# Minibinder variants against an Actinokineospora deaminase

The target was the nucleic acid/nucleotide deaminase of a polymorphic toxin system from Actinokineospora.

Target sequence: MVREEVSGWDSKYYEAVEWFYGQPEKKVPLTAADVEVKLAVHMRNNKIMRVELAINNIPCVGEWGCDTLVPRILPRGYTMTIHGSGGFHAIYHGEANP

Starting minibinder: NKKKKVPGLEMAYALYVDENGKKQMETDIRPSDEPIIEDDLEAFIKLMASMAKRGKKEGIIPIN

Here is the predicted structure of the unmutated complex.
Amino acid sequence: MVREEVSGWDSKYYEAVEWFYGQPEKKVPLTAADVEVKLAVHMRNNKIMRVELAINNIPCVGEWGCDTLVPRILPRGYTMTIHGSGGFHAIYHGEANP
Amino acid sequence: NKKKKVPGLEMAYALYVDENGKKQMETDIRPSDEPIIEDDLEAFIKLMASMAKRGKKEGIIPIN
Repeated sequence: MVREEVSGWDSKYYEAVEWFYGQPEKKVPLTAADVEVKLAVHMRNNKIMRVELAINNIPCVGEWGCDTLVPRILPRGYTMTIHGSGGFHAIYHGEANP
Repeated sequence: NKKKKVPGLEMAYALYVDENGKKQMETDIRPSDEPIIEDDLEAFIKLMASMAKRGKKEGIIPIN
């Protein structure tokens, strides 16, 4: 924990809100507060191409789920590897333009 | 009987290499209204410890 102390995830939330506000729809989903979505925006904004993430939950699914939003946020060549509850494991590949 | 519940925690642990090439390990632990099964908490702690050990030893984040 060298730089993003307790307040670092609050900062990531504001980054995520700004990213969604920059999209044509200008809609901020409730999942923007999820660790996966906040981390994806942070990765994009700081050119972090690869992250391994452990959570004590399972990523949400669906139209506004993390499994849909993370690939939409991350540029091509970026990946997020997720380990979740009950042995959940997934790799999300970015599909967005830089 | 492994169904004992304990007070809930939302937990996340992220391991990555930043744009300067420096390894970062970020933890988020927050209270949650949802109790969790004690065995699930223990499993997460073991997972986090395993990831931290790999991160320190390898210097880069593995990719599948």

Every structure and binding outcome here came from prediction, and nothing was measured.

## 1. Glutamate 26 to leucine

The binder's Glu26, in its second strand, lay against target Trp9 and formed a salt bridge with target Lys12. With leucine there, the interface was predicted to bind far worse than in the starting design, which remained the incumbent. The variant could not be placed reliably on the target. Leucine cannot pair with lysine's charge, so the salt bridge was probably an important anchor.

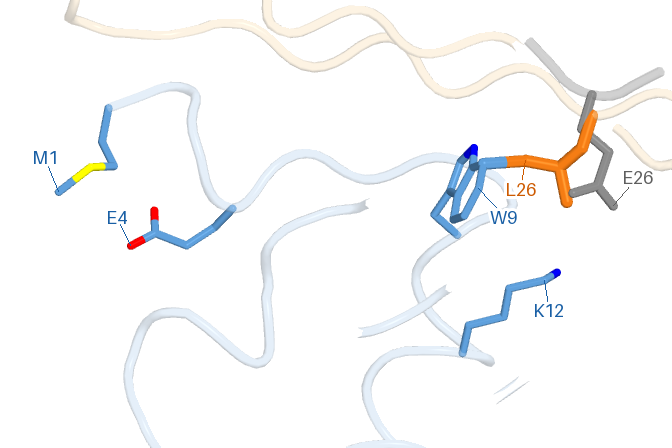
Glutamate 26 to leucine, with the old side chain gray, the new one orange, and target Met1, Glu4, Trp9 and Lys12 blue. In every panel, a dashed line is a polar contact in that particular model; the description keeps to bonds found in a majority of the models.

## 2. Leucine 47 to serine

Leu47, in the binder's helix, rested on target Ala54 and His83. The serine variant's predicted affinity decreased, and the swap was dropped. Serine only grazed those residues, probably being too small and polar to cover the patch. New contacts elsewhere, a salt bridge from binder Asp28 to target Lys38 and packing of binder Asp40 against target Ser85, did not compensate.

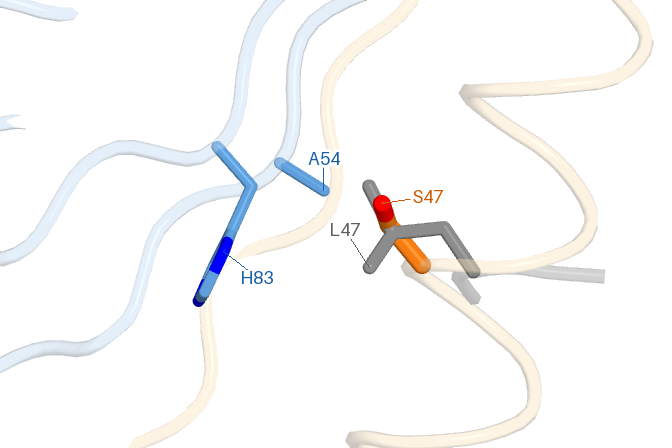
Leucine 47 to serine, beside target Ala54 and His83.

## 3. Alanine 14 to proline

Ala14, in the binder's first strand, lightly brushed target Leu39, Val51, Glu52 and Leu53. The proline variant was expected to finish far behind the incumbent and was discarded. No trustworthy binding arrangement emerged. Proline lacks a backbone NH and restricts the chain's shape, so it likely distorted the stretch where neighboring Tyr13 and Leu15 hydrogen-bonded to the target's strand.

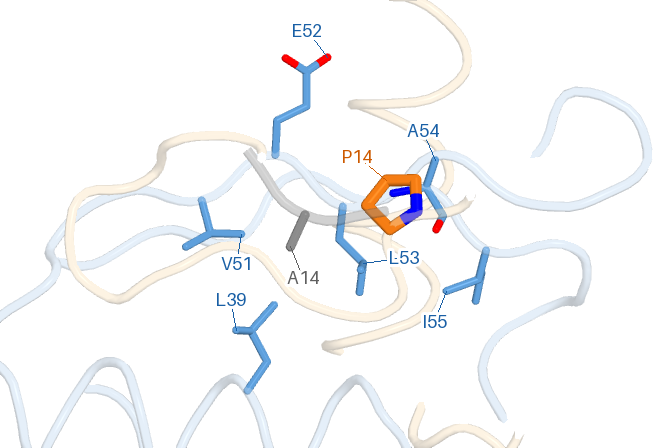
Alanine 14 to proline, laid onto the earlier pose, with target Leu39 and Val51 through Ile55.

## 4. Methionine 11 to lysine

Met11, in the binder's first strand, leaned on target Asn56 and hydrogen-bonded to it through the backbone. For the lysine variant, the modelled interface bound worse, so methionine stayed.

The Asn56 contacts survived, but the binder shifted. Its Ala14 reached target Leu39 and its Asp28 paired with target Lys38, while its Met51 left target Ala54 and its Arg54 lost a salt bridge to target Glu52. A charge at position 11 may have unsettled the seating of the helix.

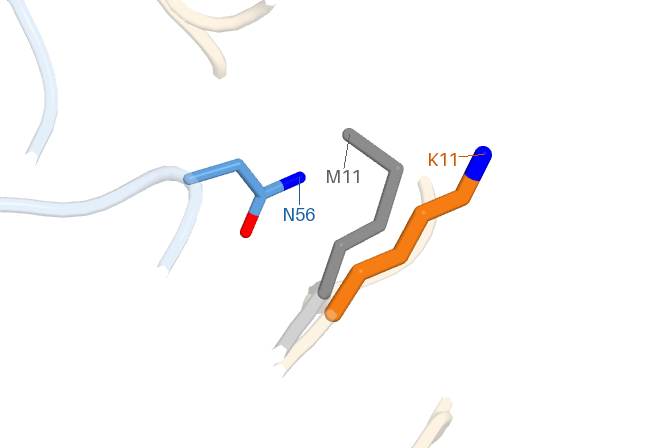
Methionine 11 to lysine, beside target Asn56.

## 5. Glutamine 24 to tyrosine

Gln24, in the binder's second strand, had no lasting contact with the target. Predicted affinity was maintained with tyrosine, and the incumbent stood. The ring found no partner either, which probably explains the indifference. Binder Ile60 settled against target Arg50 without evident benefit.

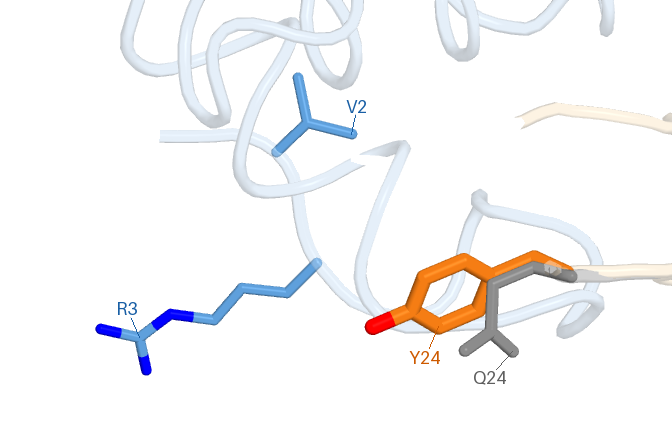
Glutamine 24 to tyrosine, near target Val2 and Arg3.

## 6. Isoleucine 63 to tyrosine

Ile63, in the binder's C-terminal loop, did not consistently touch the target. The tyrosine variant was expected to come out level with the incumbent and was not kept. Tyrosine also stayed clear of the target, so its extra surface apparently had nothing to bury against.

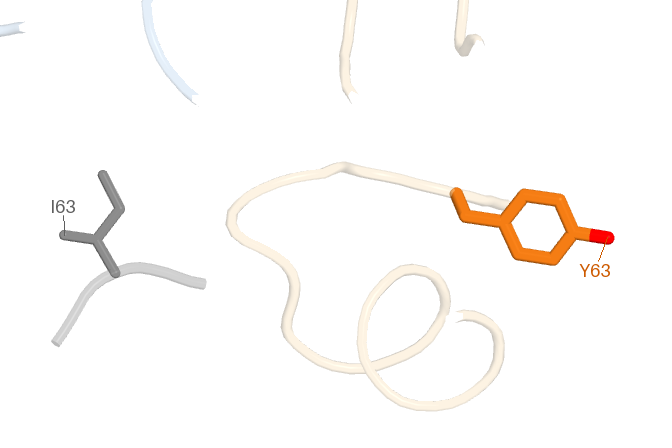
Isoleucine 63 to tyrosine, with the old binder laid onto the new pose and no target residue near enough to draw.

## 7. Aspartate 18 to arginine

Asp18, in the binder's first strand, made only glancing contact with target Ile48. With arginine, the interface was predicted to bind worse, and the swap was dropped. Arginine lay more fully against Ile48, so lost packing was not the explanation. Its positive charge may have been unwelcome near target Arg3 and Lys47.

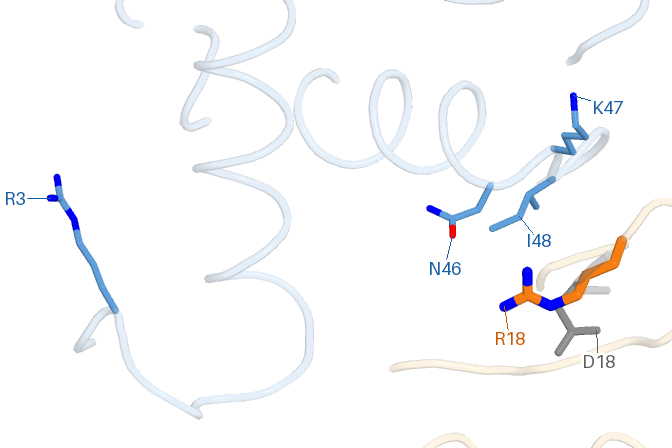
Aspartate 18 to arginine, with target Arg3, Asn46, Lys47 and Ile48.

## 8. Glutamine 24 to histidine

This swap returned to the binder's Gln24, which had no regular partner on the target. The histidine variant's computed affinity was essentially unchanged, and glutamine stayed. Like tyrosine, histidine formed no persistent contact, suggesting that this position contributed little to the interface.

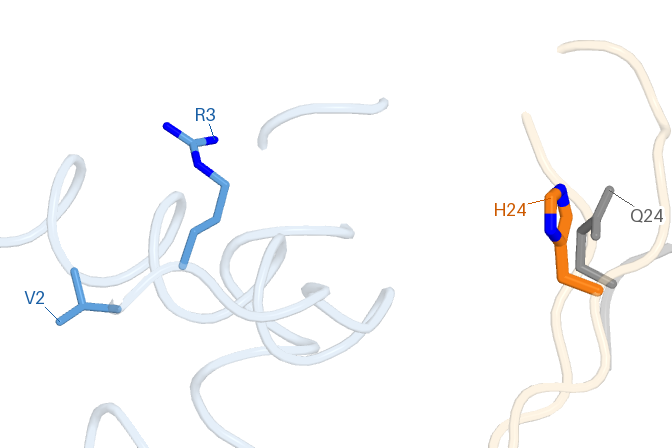
Glutamine 24 to histidine, near target Val2 and Arg3.

## 9. Leucine 47 to tryptophan

The binder's helical Leu47, which sat against target Ala54 and His83, was replaced with a much bulkier residue. The variant was predicted to fall far behind the incumbent and was discarded. Its position on the target became uncertain. Taken with the serine result, this suggested a snug space that serine underfilled and tryptophan overcrowded.

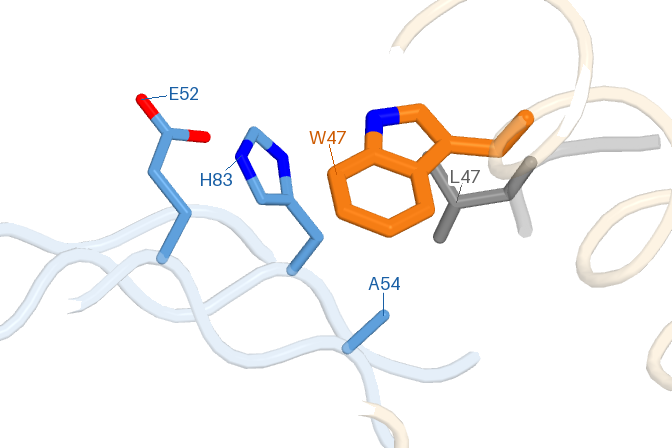
Leucine 47 to tryptophan, with target Glu52, Ala54 and His83.

## 10. Tyrosine 16 to methionine

Tyr16, in the binder's first strand, covered target Ile48 and Val51. For the methionine variant, the modelled interface bound no differently, so tyrosine was retained. Methionine reached the same residues, and backbone hydrogen bonds appeared from binder Val17 to target Met49 and Arg50, and from binder Glu19 to target Lys47. The longer strand pairing may have offset whatever was lost with tyrosine.

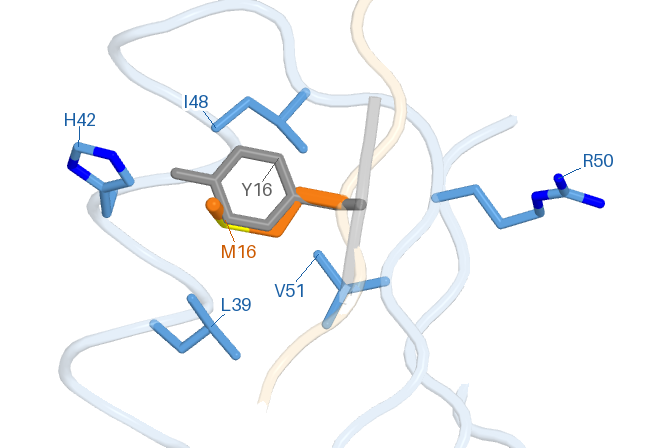
Tyrosine 16 to methionine, with target Leu39, His42, Ile48, Arg50 and Val51.

## 11. Tyrosine 13 to methionine

Tyr13, in the binder's first strand, shared a backbone hydrogen bond with target Ala54. The methionine variant's predicted affinity increased, and it became the incumbent. The hydrogen bond persisted, and neighboring Ala14 now nestled against target Leu39. A slimmer, more flexible side chain may have let the strand settle more comfortably. The Leu39 contact was not sufficient in itself, having also appeared in variant 4.

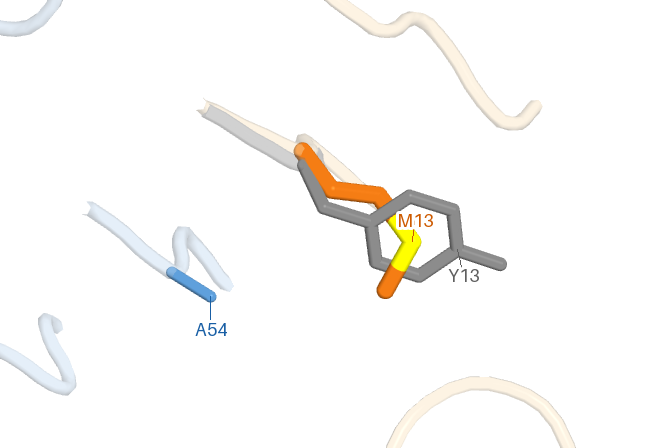
Tyrosine 13 to methionine, beside target Ala54.

## 12. Alanine 49 to glutamate

Ala49, in the binder's helix, lay away from the target. The glutamate variant was expected to run level with the new incumbent and was not carried forward. Glutamate made no stable contact either, and its charge was probably accommodated by solvent.

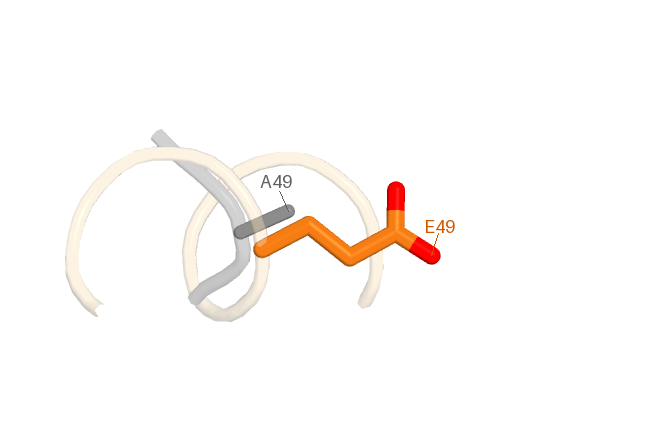
Alanine 49 to glutamate, with no target residue near enough to draw.

## 13. Isoleucine 63 to valine

The binder's Ile63, in the terminal loop and without a firm target contact, was shortened by one carbon. The interface was predicted to bind about as well as before, and isoleucine stayed. Valine did come to rest on target Arg50. Since tyrosine had also been neutral here, this end of the loop seemed to matter little, whether or not it touched.

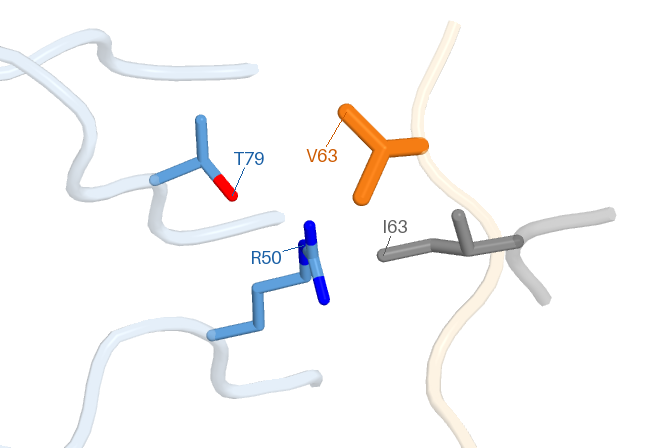
Isoleucine 63 to valine, with the old binder laid onto the new pose, near target Arg50 and Thr79.

## 14. Phenylalanine 44 to alanine

Phe44, in the binder's helix, pressed against target Ala54, Ile55 and Asn56. The alanine variant's computed affinity increased, making it the incumbent, with Met13 carried along. Alanine retained only the Asn56 contact, but binder Met48, one helical turn away, took over Ala54 and Ile55. The ring had perhaps propped the helix off the target, and removing it let flexible methionine fit the surface.

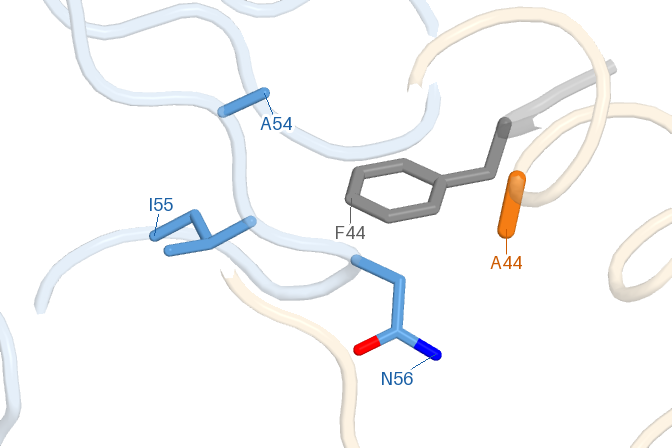
Phenylalanine 44 to alanine, with target Ala54, Ile55 and Asn56.

## 15. Tyrosine 16 to phenylalanine

This swap removed the hydroxyl from the binder's Tyr16, which lay over target Ile48 and Val51. The variant was predicted to trail the incumbent and was dropped. Phenylalanine touched the same residues, so the contacts did not explain the loss. Nor was a hydroxyl clearly required, since methionine had been tolerated in the starting design.

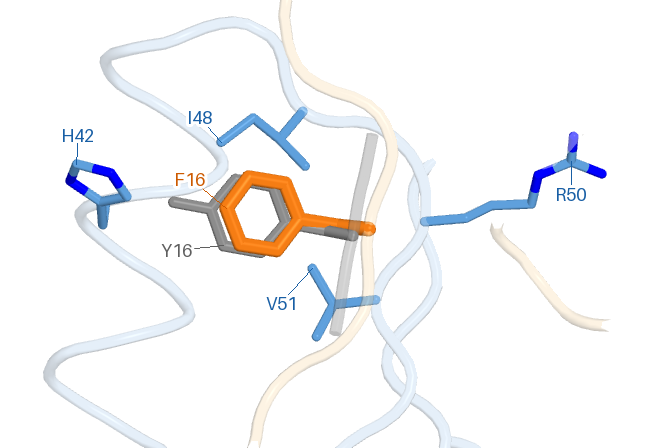
Tyrosine 16 to phenylalanine, with target His42, Ile48, Arg50 and Val51.

## 16. Arginine 54 to glutamate

Arg54, in the binder's helix, formed a salt bridge with target Glu52. For the glutamate variant, the modelled interface bound worse, and arginine stayed. The new side chain no longer engaged the target. Reversing the charge removed an attraction and probably introduced repulsion from Glu52.

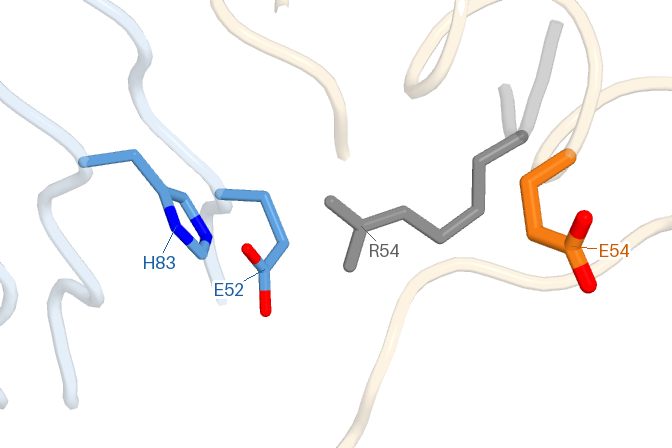
Arginine 54 to glutamate, with target Glu52 and His83.

## 17. Isoleucine 60 to phenylalanine

Ile60, in the binder's C-terminal loop, only skimmed target Glu52. The phenylalanine variant's predicted affinity increased greatly, and it became the incumbent. Phenylalanine had no persistent target contact, while binder Ala14 lost its packing with target Leu39 and binder Met51 lost its packing with target His83. The contacts therefore did not account for the gain. The ring might have stabilized the binder's own fold, but that remained speculation.

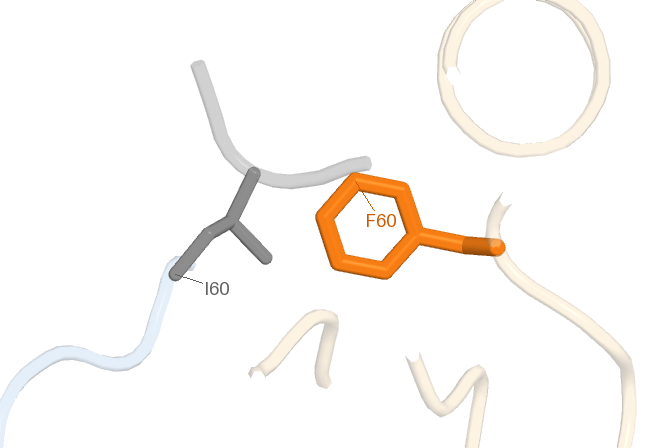
Isoleucine 60 to phenylalanine, with the old binder laid onto the new pose and no target residue near enough to draw.

## The resulting design

The best design combined tyrosine 13 to methionine, phenylalanine 44 to alanine and isoleucine 60 to phenylalanine. It was predicted to bind far better than the starting design, and its interface was modelled with confidence.

Final sequence: NKKKKVPGLEMAMALYVDENGKKQMETDIRPSDEPIIEDDLEAAIKLMASMAKRGKKEGFIPIN

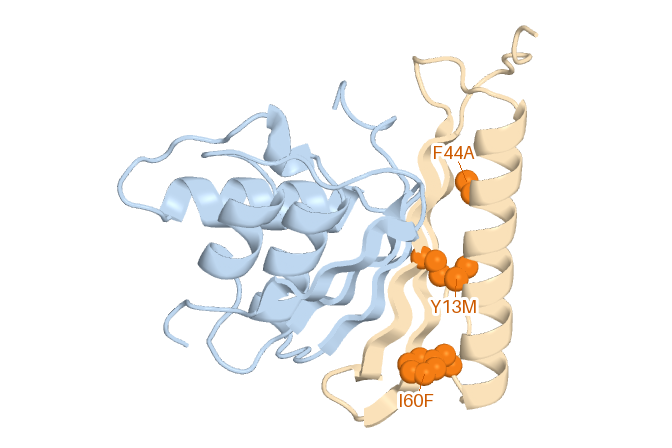
The final complex, with the target pale blue, the binder pale orange and the side chains that differ from the start as orange spheres.

## What the predictions favored

The predictions favored an undistorted first strand, with the backbones of binder Leu9 and Met11 bonded to target Asn56, Met13 to target Ala54, and Leu15 to target Glu52. Methionine was preferred over lysine at binder position 11 and over tyrosine at 13. Binder Ala12 met target Val35, and tyrosine or methionine at 16 suited target Ile48 and Val51.

On the binder's helix, they favored nonpolar side chains of modest size: alanine at 44 beside target Asn56, leucine at 47 against target Ala54 and His83, and methionines at 48 and 51 along the target's strand from Glu52 to Ile55. Complementary charges mattered too, with binder Glu26 facing target Lys12 and binder Arg54 facing target Glu52. Binder Glu26 and Asp28 also lay against target Trp9. Away from direct contact, phenylalanine was strongly favored at binder position 60, whereas the swaps at 24, 49 and 63 made little difference.

The binder changes to avoid, by these predictions, were proline at 14, phenylalanine at 16, arginine at 18, a much smaller or much larger residue at 47, and loss of either salt bridge.